# Side-chain mutations in a minibinder against a RusA family endodeoxyribonuclease

The target is a RusA family crossover junction endodeoxyribonuclease from Clostridia.

Target sequence: MKKAKFTVYGEPKGKGRPRFNTKTGHAITPKDTVSYENLVKLEWQTTYGTENFPKEAMLDMRIKAYYRIPKSASKKKRAAMLAGEIRPTKKPDMDNVVKIIADSLNNLAYYDDTQIVDCQCRKFYSENPRVEVTIINLSEEE

Starting minibinder: SVRAEAKRLASEEMRRLFAAGSPDAEREIWNALLRFYKEYKDKMSDREVFSAFTELMKLYADLIEAVRERRRRAQ

Modelled complex:
Amino acid sequence: MKKAKFTVYGEPKGKGRPRFNTKTGHAITPKDTVSYENLVKLEWQTTYGTENFPKEAMLDMRIKAYYRIPKSASKKKRAAMLAGEIRPTKKPDMDNVVKIIADSLNNLAYYDDTQIVDCQCRKFYSENPRVEVTIINLSEEE
Amino acid sequence: SVRAEAKRLASEEMRRLFAAGSPDAEREIWNALLRFYKEYKDKMSDREVFSAFTELMKLYADLIEAVRERRRRAQ
């Protein structure tokens, strides 16, 4: 597989702050984060089934995160947001968006996200909030 | 509505698979979710799909926790 692309619809989510189970010492991930991670997995499997990138492949991951335009935005501000002149400076943070996507795809799209050697994340506004993910196998020839 | 139908039918099937008690329950429940997602994603708006399946993922997390607890108690 040289290239994969898929979209997770809905407002971008970031990796939630872990909590620890005091009886086991194991980290507890917030339920909303787990639900979003499972949606990412679901979308991958819907598109690619059991296909994945080979172990040890060098991967370039590219993410476009589209945030909801506030209903309170003026017509002028909304037009600037749609044109990409105004971009989101709000949570979830770029690094947390990358982390939740990359973690969700471990042992599914690829063996381990340590294989990601290049990463790009861009934040935009849209009328259709979503996260677009592209993964390119840099180790594979044409 | 199509969204309410998807949530009801998927949750009913997931609970049925949990109750059946199969040693493969985790895989069976996930595969049911995948089948419903493939069936309904093109019958609803993207927002409706996200809303319905976010709720179903929360149910999935609860059922899988219960499956694992049941397995531990059976040892």
């Amino acid at each position: 597989m040289k290239k994969a692309k898929f979209t997770v619809y809905g407002e971008p989510k970031g990796k939630g702050r872990p909590r620890f189970n005091t009886k086991t010492g194991h980290a507890i991930t917030p339920k909303d984060t787990v639900s979003y991670e499972n949606l990412v997995k679901l979308e991958w499997q819907t598109t690619y089934g059991t296909e994945n990138f080979p172990k040890e492949a060098m991967l370039d991951m590219r993410i476009k995160a589209y945030y909801r335009i506030p209903k309170s935005a003026s017509k002028k501000k909304r037009a600037a947001m749609l044109a990409g002149e105004i971009r989101p400076t709000k949570k979830p943070d770029m690094d947390n968006v990358v982390k939740i996507i990359a973690d969700s795809l471990n042992n599914l799209a690829y063996y381990d996200d340590t294989q990601i050697v290049d990463c790009q994340c861009r934040k935009f506004y849209s009328e259709n909030p979503r996260v677009e993910v592209t993964i390119i196998n840099l180790s594979e020839e044409e | 509505s199509v969204r309410a139908e998807a949530k009801r039918l998927a949750s009913e099937e997931m609970r049925r698979l949990f109750a059946a008690g199969s040693p493969d329950a985790e895989r069976e429940i996930w595969n049911a979710l995948l089948r419903f997602y493939k069936e309904y994603k093109d019958k609803m708006s993207d927002r409706e799909v996200f809303s319905a399946f976010t709720e179903l993922m929360k149910l999935y997390a609860d059922l899988i926790e219960a499956v694992r607890e049941r397995r531990r108690r059976a040892q």

All structures and effects on binding described here are computed predictions, not laboratory measurements.

## Round 1: p.Ala61Gln

Provided p.Ala61Gln is present, the binder's hold on the target is predicted to tighten. Alanine at this site in helix 3 only grazes target Val34, whereas glutamine rests against it. The longer reach probably outweighs the accompanying loss of contact between binder Tyr60 and target Asn38. This variant becomes the incumbent, the best design so far and the basis for the next mutation.

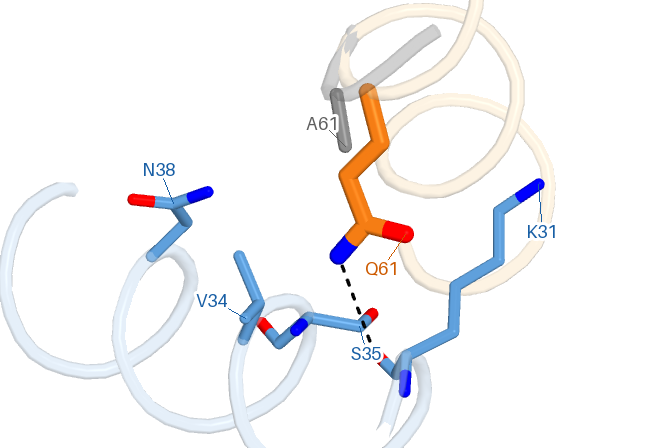
The p.Ala61Gln site, with the old side chain gray, the new one orange, and target Lys31, Val34, Ser35 and Asn38 blue. In every panel, a dashed line is a polar contact in that particular model; a bond that most other predictions lack is treated as absent in the text.

## Round 2: p.Trp30Ser

When p.Trp30Ser is tried, modelled binding drops sharply. The tryptophan, in helix 2, lies across target Asn38, Lys41, Leu42 and Gln45 and hydrogen-bonds to Gln45. With serine, the binder cannot be placed reliably, presumably because so small a residue cannot replace the broad indole surface.

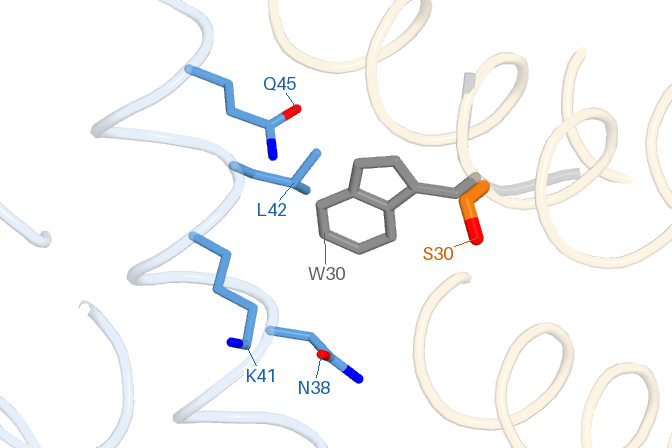
The p.Trp30Ser variant laid onto the earlier pose, beside target Asn38, Lys41, Leu42 and Gln45.

## Round 3: p.Leu34Phe

Swapping in p.Leu34Phe yields a much weaker predicted binder. Leu34, a turn beyond Trp30 in binder helix 2, meets target Leu42, Gln45 and Thr46, while the variant has no dependable bound arrangement. Both side chains are hydrophobic, so the rigid ring may simply be the wrong shape.

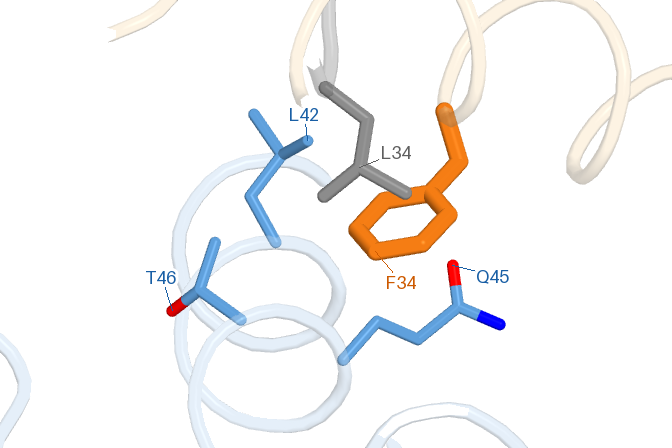
The p.Leu34Phe site with target Leu42, Gln45 and Thr46.

## Round 4: p.Asp46Gly

When introduced into the incumbent, p.Asp46Gly improves predicted binding. The aspartate in helix 3 leans on target Tyr9, which glycine scarcely reaches, so the contacts do not explain the gain. One possibility is that it avoids the cost of partly shielding a carboxylate from water. The mutation is carried forward with p.Ala61Gln.

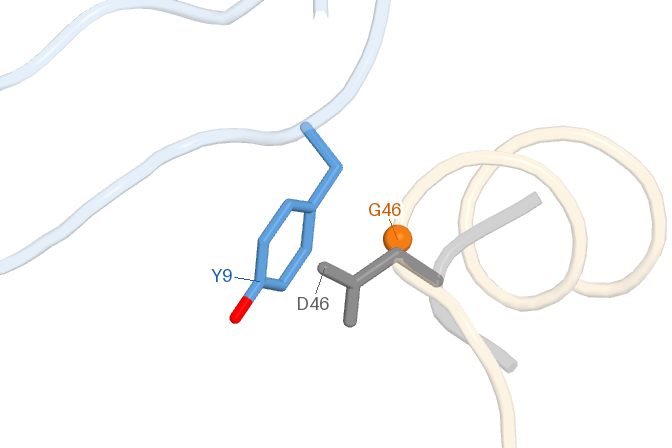
The p.Asp46Gly site beside target Tyr9.

## Round 5: p.Trp30Gln

With p.Trp30Gln present, the binder's hold is expected to loosen greatly. Of the tryptophan's target partners, glutamine keeps only a faint touch on Gln45, suggesting that hydrogen-bonding capacity cannot substitute for the ring. Binder Tyr37, Phe50 and Thr54 gain contacts with target Leu39, Tyr36 and Ser35, respectively. However, binder Phe50 and Met57 part from target Tyr9 and Ser35, and the salt bridge from binder Asp62 to target Lys31 breaks.

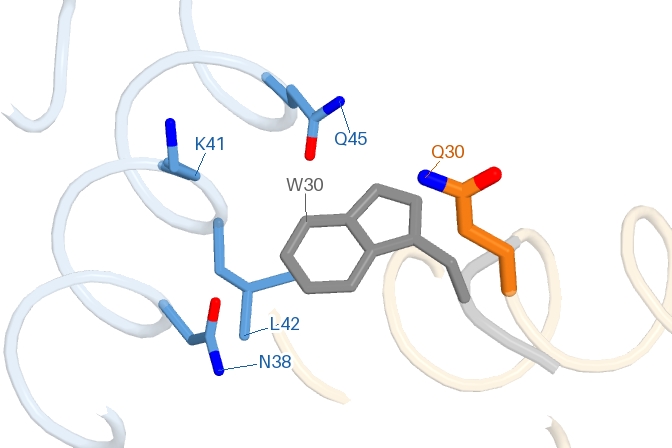
The p.Trp30Gln site with target Asn38, Lys41, Leu42 and Gln45.

## Round 6: p.Phe50Tyr

On trying p.Phe50Tyr, computed binding holds about steady. Either ring, projecting from helix 3, sits against target Tyr9, Gly10 and Leu39. The added hydroxyl appears to be tolerated without contributing, and the incumbent keeps phenylalanine.

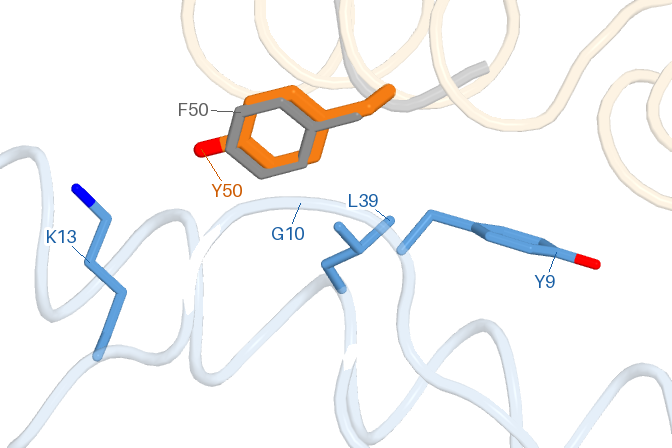
The p.Phe50Tyr site with target Tyr9, Gly10, Lys13 and Leu39.

## Round 7: p.Leu34Gly

Swapping in p.Leu34Gly gives a design predicted to bind much like the incumbent. Leucine's packing with target Leu42, Gln45 and Thr46 dwindles to marginal contact with Leu42 and Thr46, and binder Leu33 also leaves target Leu42. These contacts seem dispensable: removing the side chain costs far less than enlarging it to phenylalanine. The mutation is not adopted.

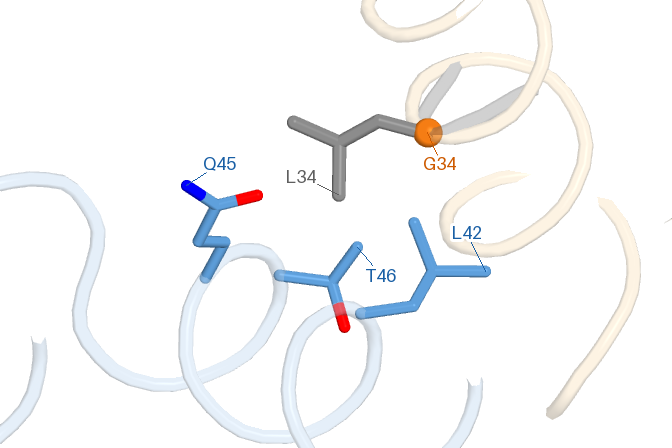
The p.Leu34Gly site with target Leu42, Gln45 and Thr46.

## Round 8: p.Gln61Trp

Introduced into this binder, p.Gln61Trp impairs predicted binding. In the current incumbent, Gln61 hydrogen-bonds to the backbone of target Lys31 and contacts target Val34 and Ser35. Tryptophan retains only Val34, and binder Arg47 now lies near the similarly charged target Arg68. A slender, flexible amide probably suits this partly polar patch better, and glutamine stays.

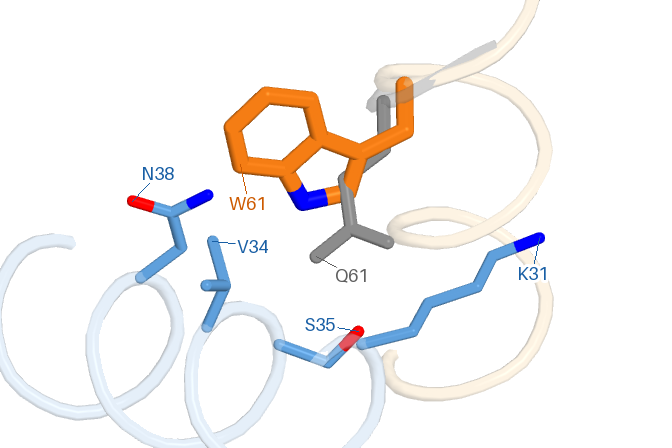
The p.Gln61Trp site with target Lys31, Val34, Ser35 and Asn38.

## Round 9: p.Trp30Asn

Once p.Trp30Asn is present, the modelled hold on the target slackens severely. Asparagine makes no lasting contact where tryptophan spans target Asn38 to Gln45, likely because it is too short and polar. Binder Met57 also loses target Ser35, and binder Arg47 approaches target Arg68, a potentially repulsive pairing.

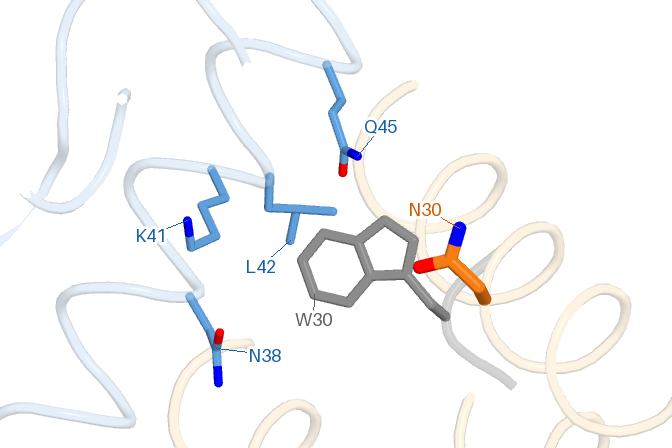
The p.Trp30Asn site with target Asn38, Lys41, Leu42 and Gln45.

## Round 10: p.Phe53Asn

When p.Phe53Asn is tried, predicted binding drops. The phenylalanine in helix 3 only brushes target Leu39 and Leu42, whereas asparagine settles against Leu39, and binder Lys41 gains contact with target Thr46. These changes do not account for the decline. A polar amide may be a poor neighbour for leucines, or the ring may support the binder's own fold.

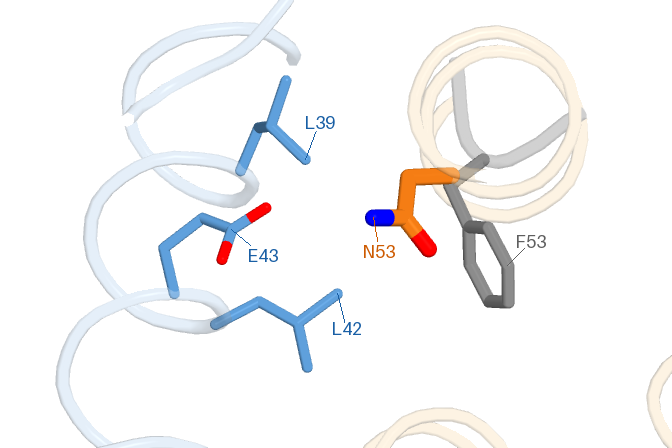
The p.Phe53Asn site with target Leu39, Leu42 and Glu43.

## Round 11: p.Leu34Tyr

With p.Leu34Tyr swapped in, the design ends up a weaker binder in the prediction. Tyrosine reaches target Leu42, Gln45 and Thr46 just as leucine does, but nearby binder Lys38 loses target Thr46. Together with the phenylalanine and glycine variants, this suggests that binder position 34 accommodates aromatic bulk poorly.

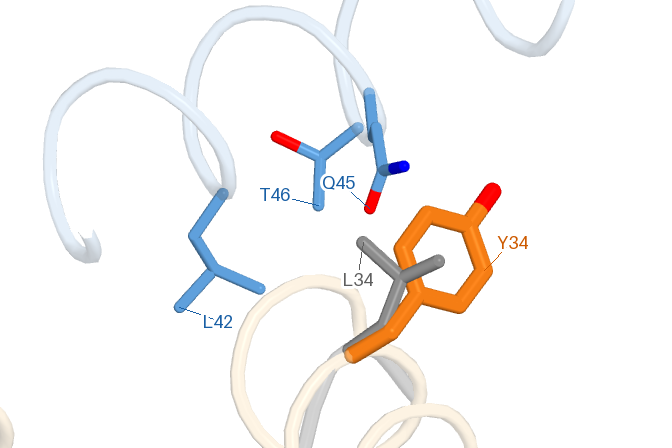
The p.Leu34Tyr site with target Leu42, Gln45 and Thr46.

## Round 12: p.Lys58Arg

Introducing p.Lys58Arg has no appreciable effect on computed binding. Both residues form a salt bridge from helix 3 to target Asp32, so either form of positive charge appears to serve. The incumbent retains lysine.

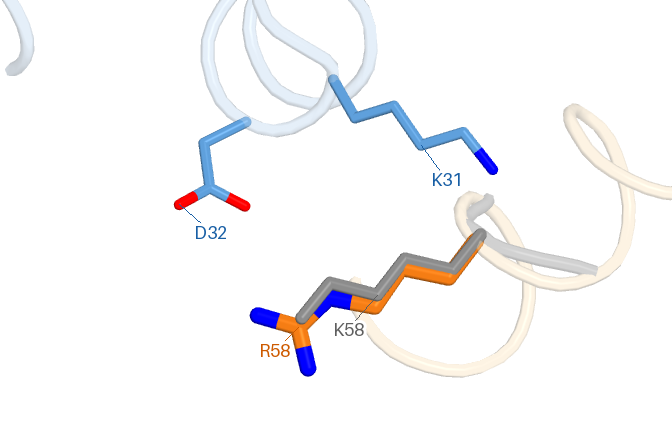
The p.Lys58Arg site with target Lys31 and Asp32.

## Round 13: p.Met57Ser

Provided the binder carries p.Met57Ser, its hold is predicted to tighten. The methionine in helix 3 lies against target Ser35, Asn38 and Leu39. Serine gives up Leu39, stays against Ser35 and hydrogen-bonds to Asn38, while binder Gln61 gains a hydrogen bond to target Ser35. A small hydroxyl-bearing residue plausibly matches these polar neighbours better than a long hydrophobic one. The mutation joins the incumbent.

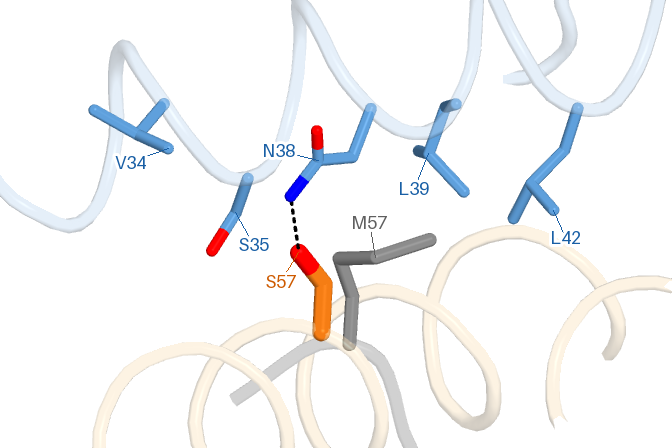
The p.Met57Ser site with target Val34, Ser35, Asn38, Leu39 and Leu42.

## Round 14: p.Lys38Thr

On trying p.Lys38Thr, modelled binding stays roughly level. In helix 2, lysine's packing against target Thr46 gives way to a hydrogen bond from threonine, and binder Leu34 regains contact with that same target residue. The exchange appears about even, and the incumbent is unchanged.

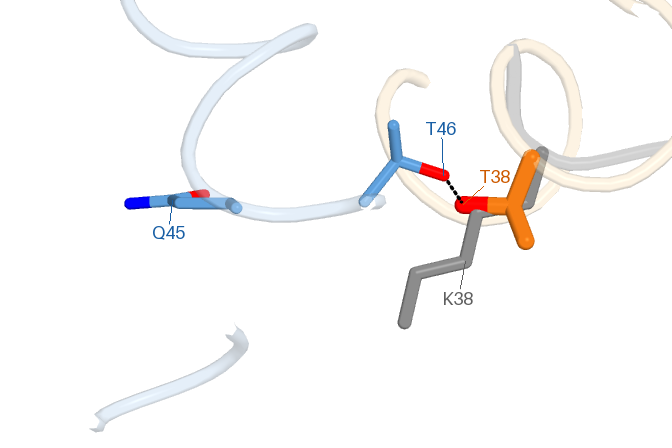
The p.Lys38Thr site with target Gln45 and Thr46.

## Round 15: p.Trp30Tyr

Swapping in p.Trp30Tyr leaves a far weaker predicted binder. Tyrosine keeps target Asn38 and Leu42 but loses target Lys41 and Gln45, including the hydrogen bond. The binder shifts: its Val49 leaves target Tyr9, and its Ser57 and Gln61 lose their hydrogen bonds to target Asn38 and the Lys31 backbone. The larger indole may therefore help position the whole interface.

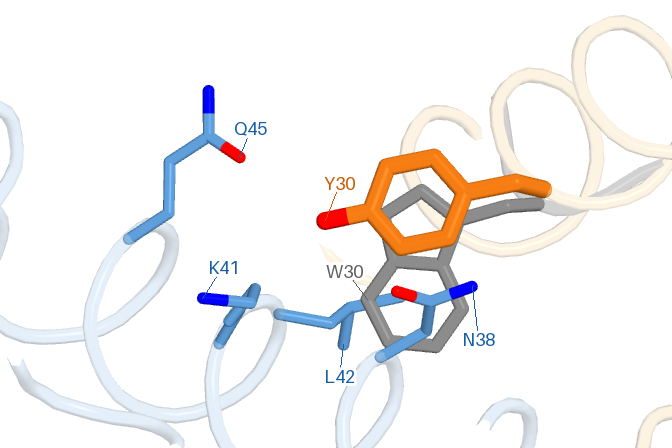
The p.Trp30Tyr site, with the old binder laid onto the new pose, beside target Asn38, Lys41, Leu42 and Gln45.

## Round 16: p.Trp30Leu

When introduced into the incumbent, p.Trp30Leu severely impairs predicted binding. Tryptophan covers target Asn38, Lys41, Leu42 and Gln45, but with leucine no trustworthy placement of the binder emerges. Hydrophobicity alone seems insufficient without the indole's breadth and hydrogen-bond donor.

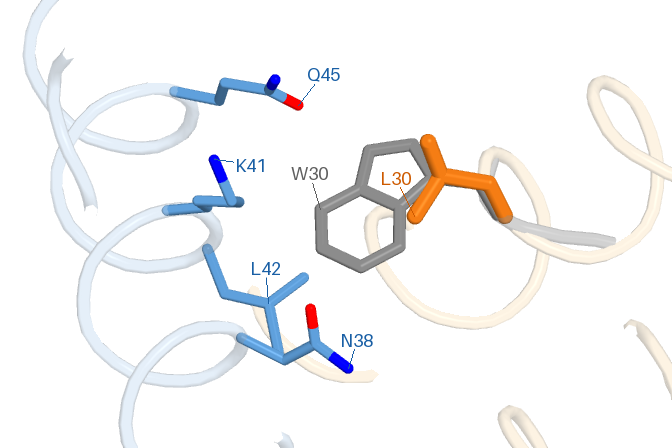
The p.Trp30Leu variant laid onto the earlier pose, beside target Asn38, Lys41, Leu42 and Gln45.

## The resulting design: p.Asp46Gly/p.Met57Ser/p.Ala61Gln

The best design overall is the incumbent from round 13, p.Asp46Gly/p.Met57Ser/p.Ala61Gln. Its predicted binding ranks far above that of the starting design, and its interface is modelled with confidence.

Final sequence: SVRAEAKRLASEEMRRLFAAGSPDAEREIWNALLRFYKEYKDKMSGREVFSAFTELSKLYQDLIEAVRERRRRAQ

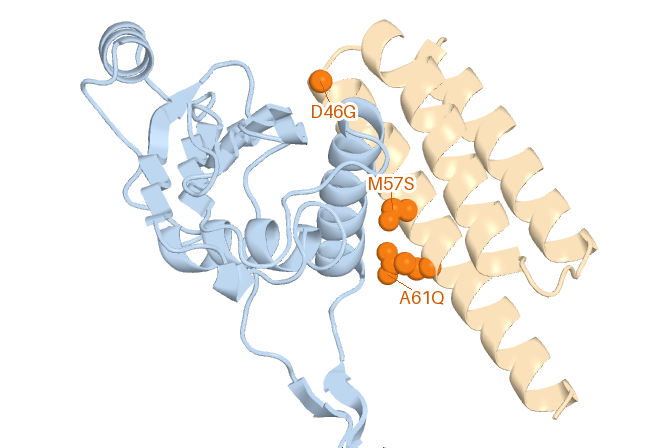
The whole final complex, with the target pale blue, the binder pale orange and the side chains that differ from the start as orange spheres.

Above all, the predictions favor tryptophan at binder position 30, spanning the target helix from Asn38 to Gln45. Serine, glutamine, asparagine, tyrosine and leucine all fare far worse. Facing target Lys31 to Asn38, they favor polar residues that can hydrogen-bond, namely serine at binder position 57 and glutamine at 61. Glycine is preferred to aspartate at binder position 46, near target Tyr9.

Other binder positions allow a choice: phenylalanine or tyrosine at 50, leucine or glycine at 34, lysine or threonine at 38, and lysine or arginine at 58. Binder Tyr37 and Lys41 engage target Glu43, and binder Asp62 pairs with target Lys31, although no mutation tests their importance. In the binder, the predictions disfavor replacing Trp30, placing an aromatic ring at 34, putting tryptophan at 61, and exchanging the hydrophobic Phe53 for asparagine.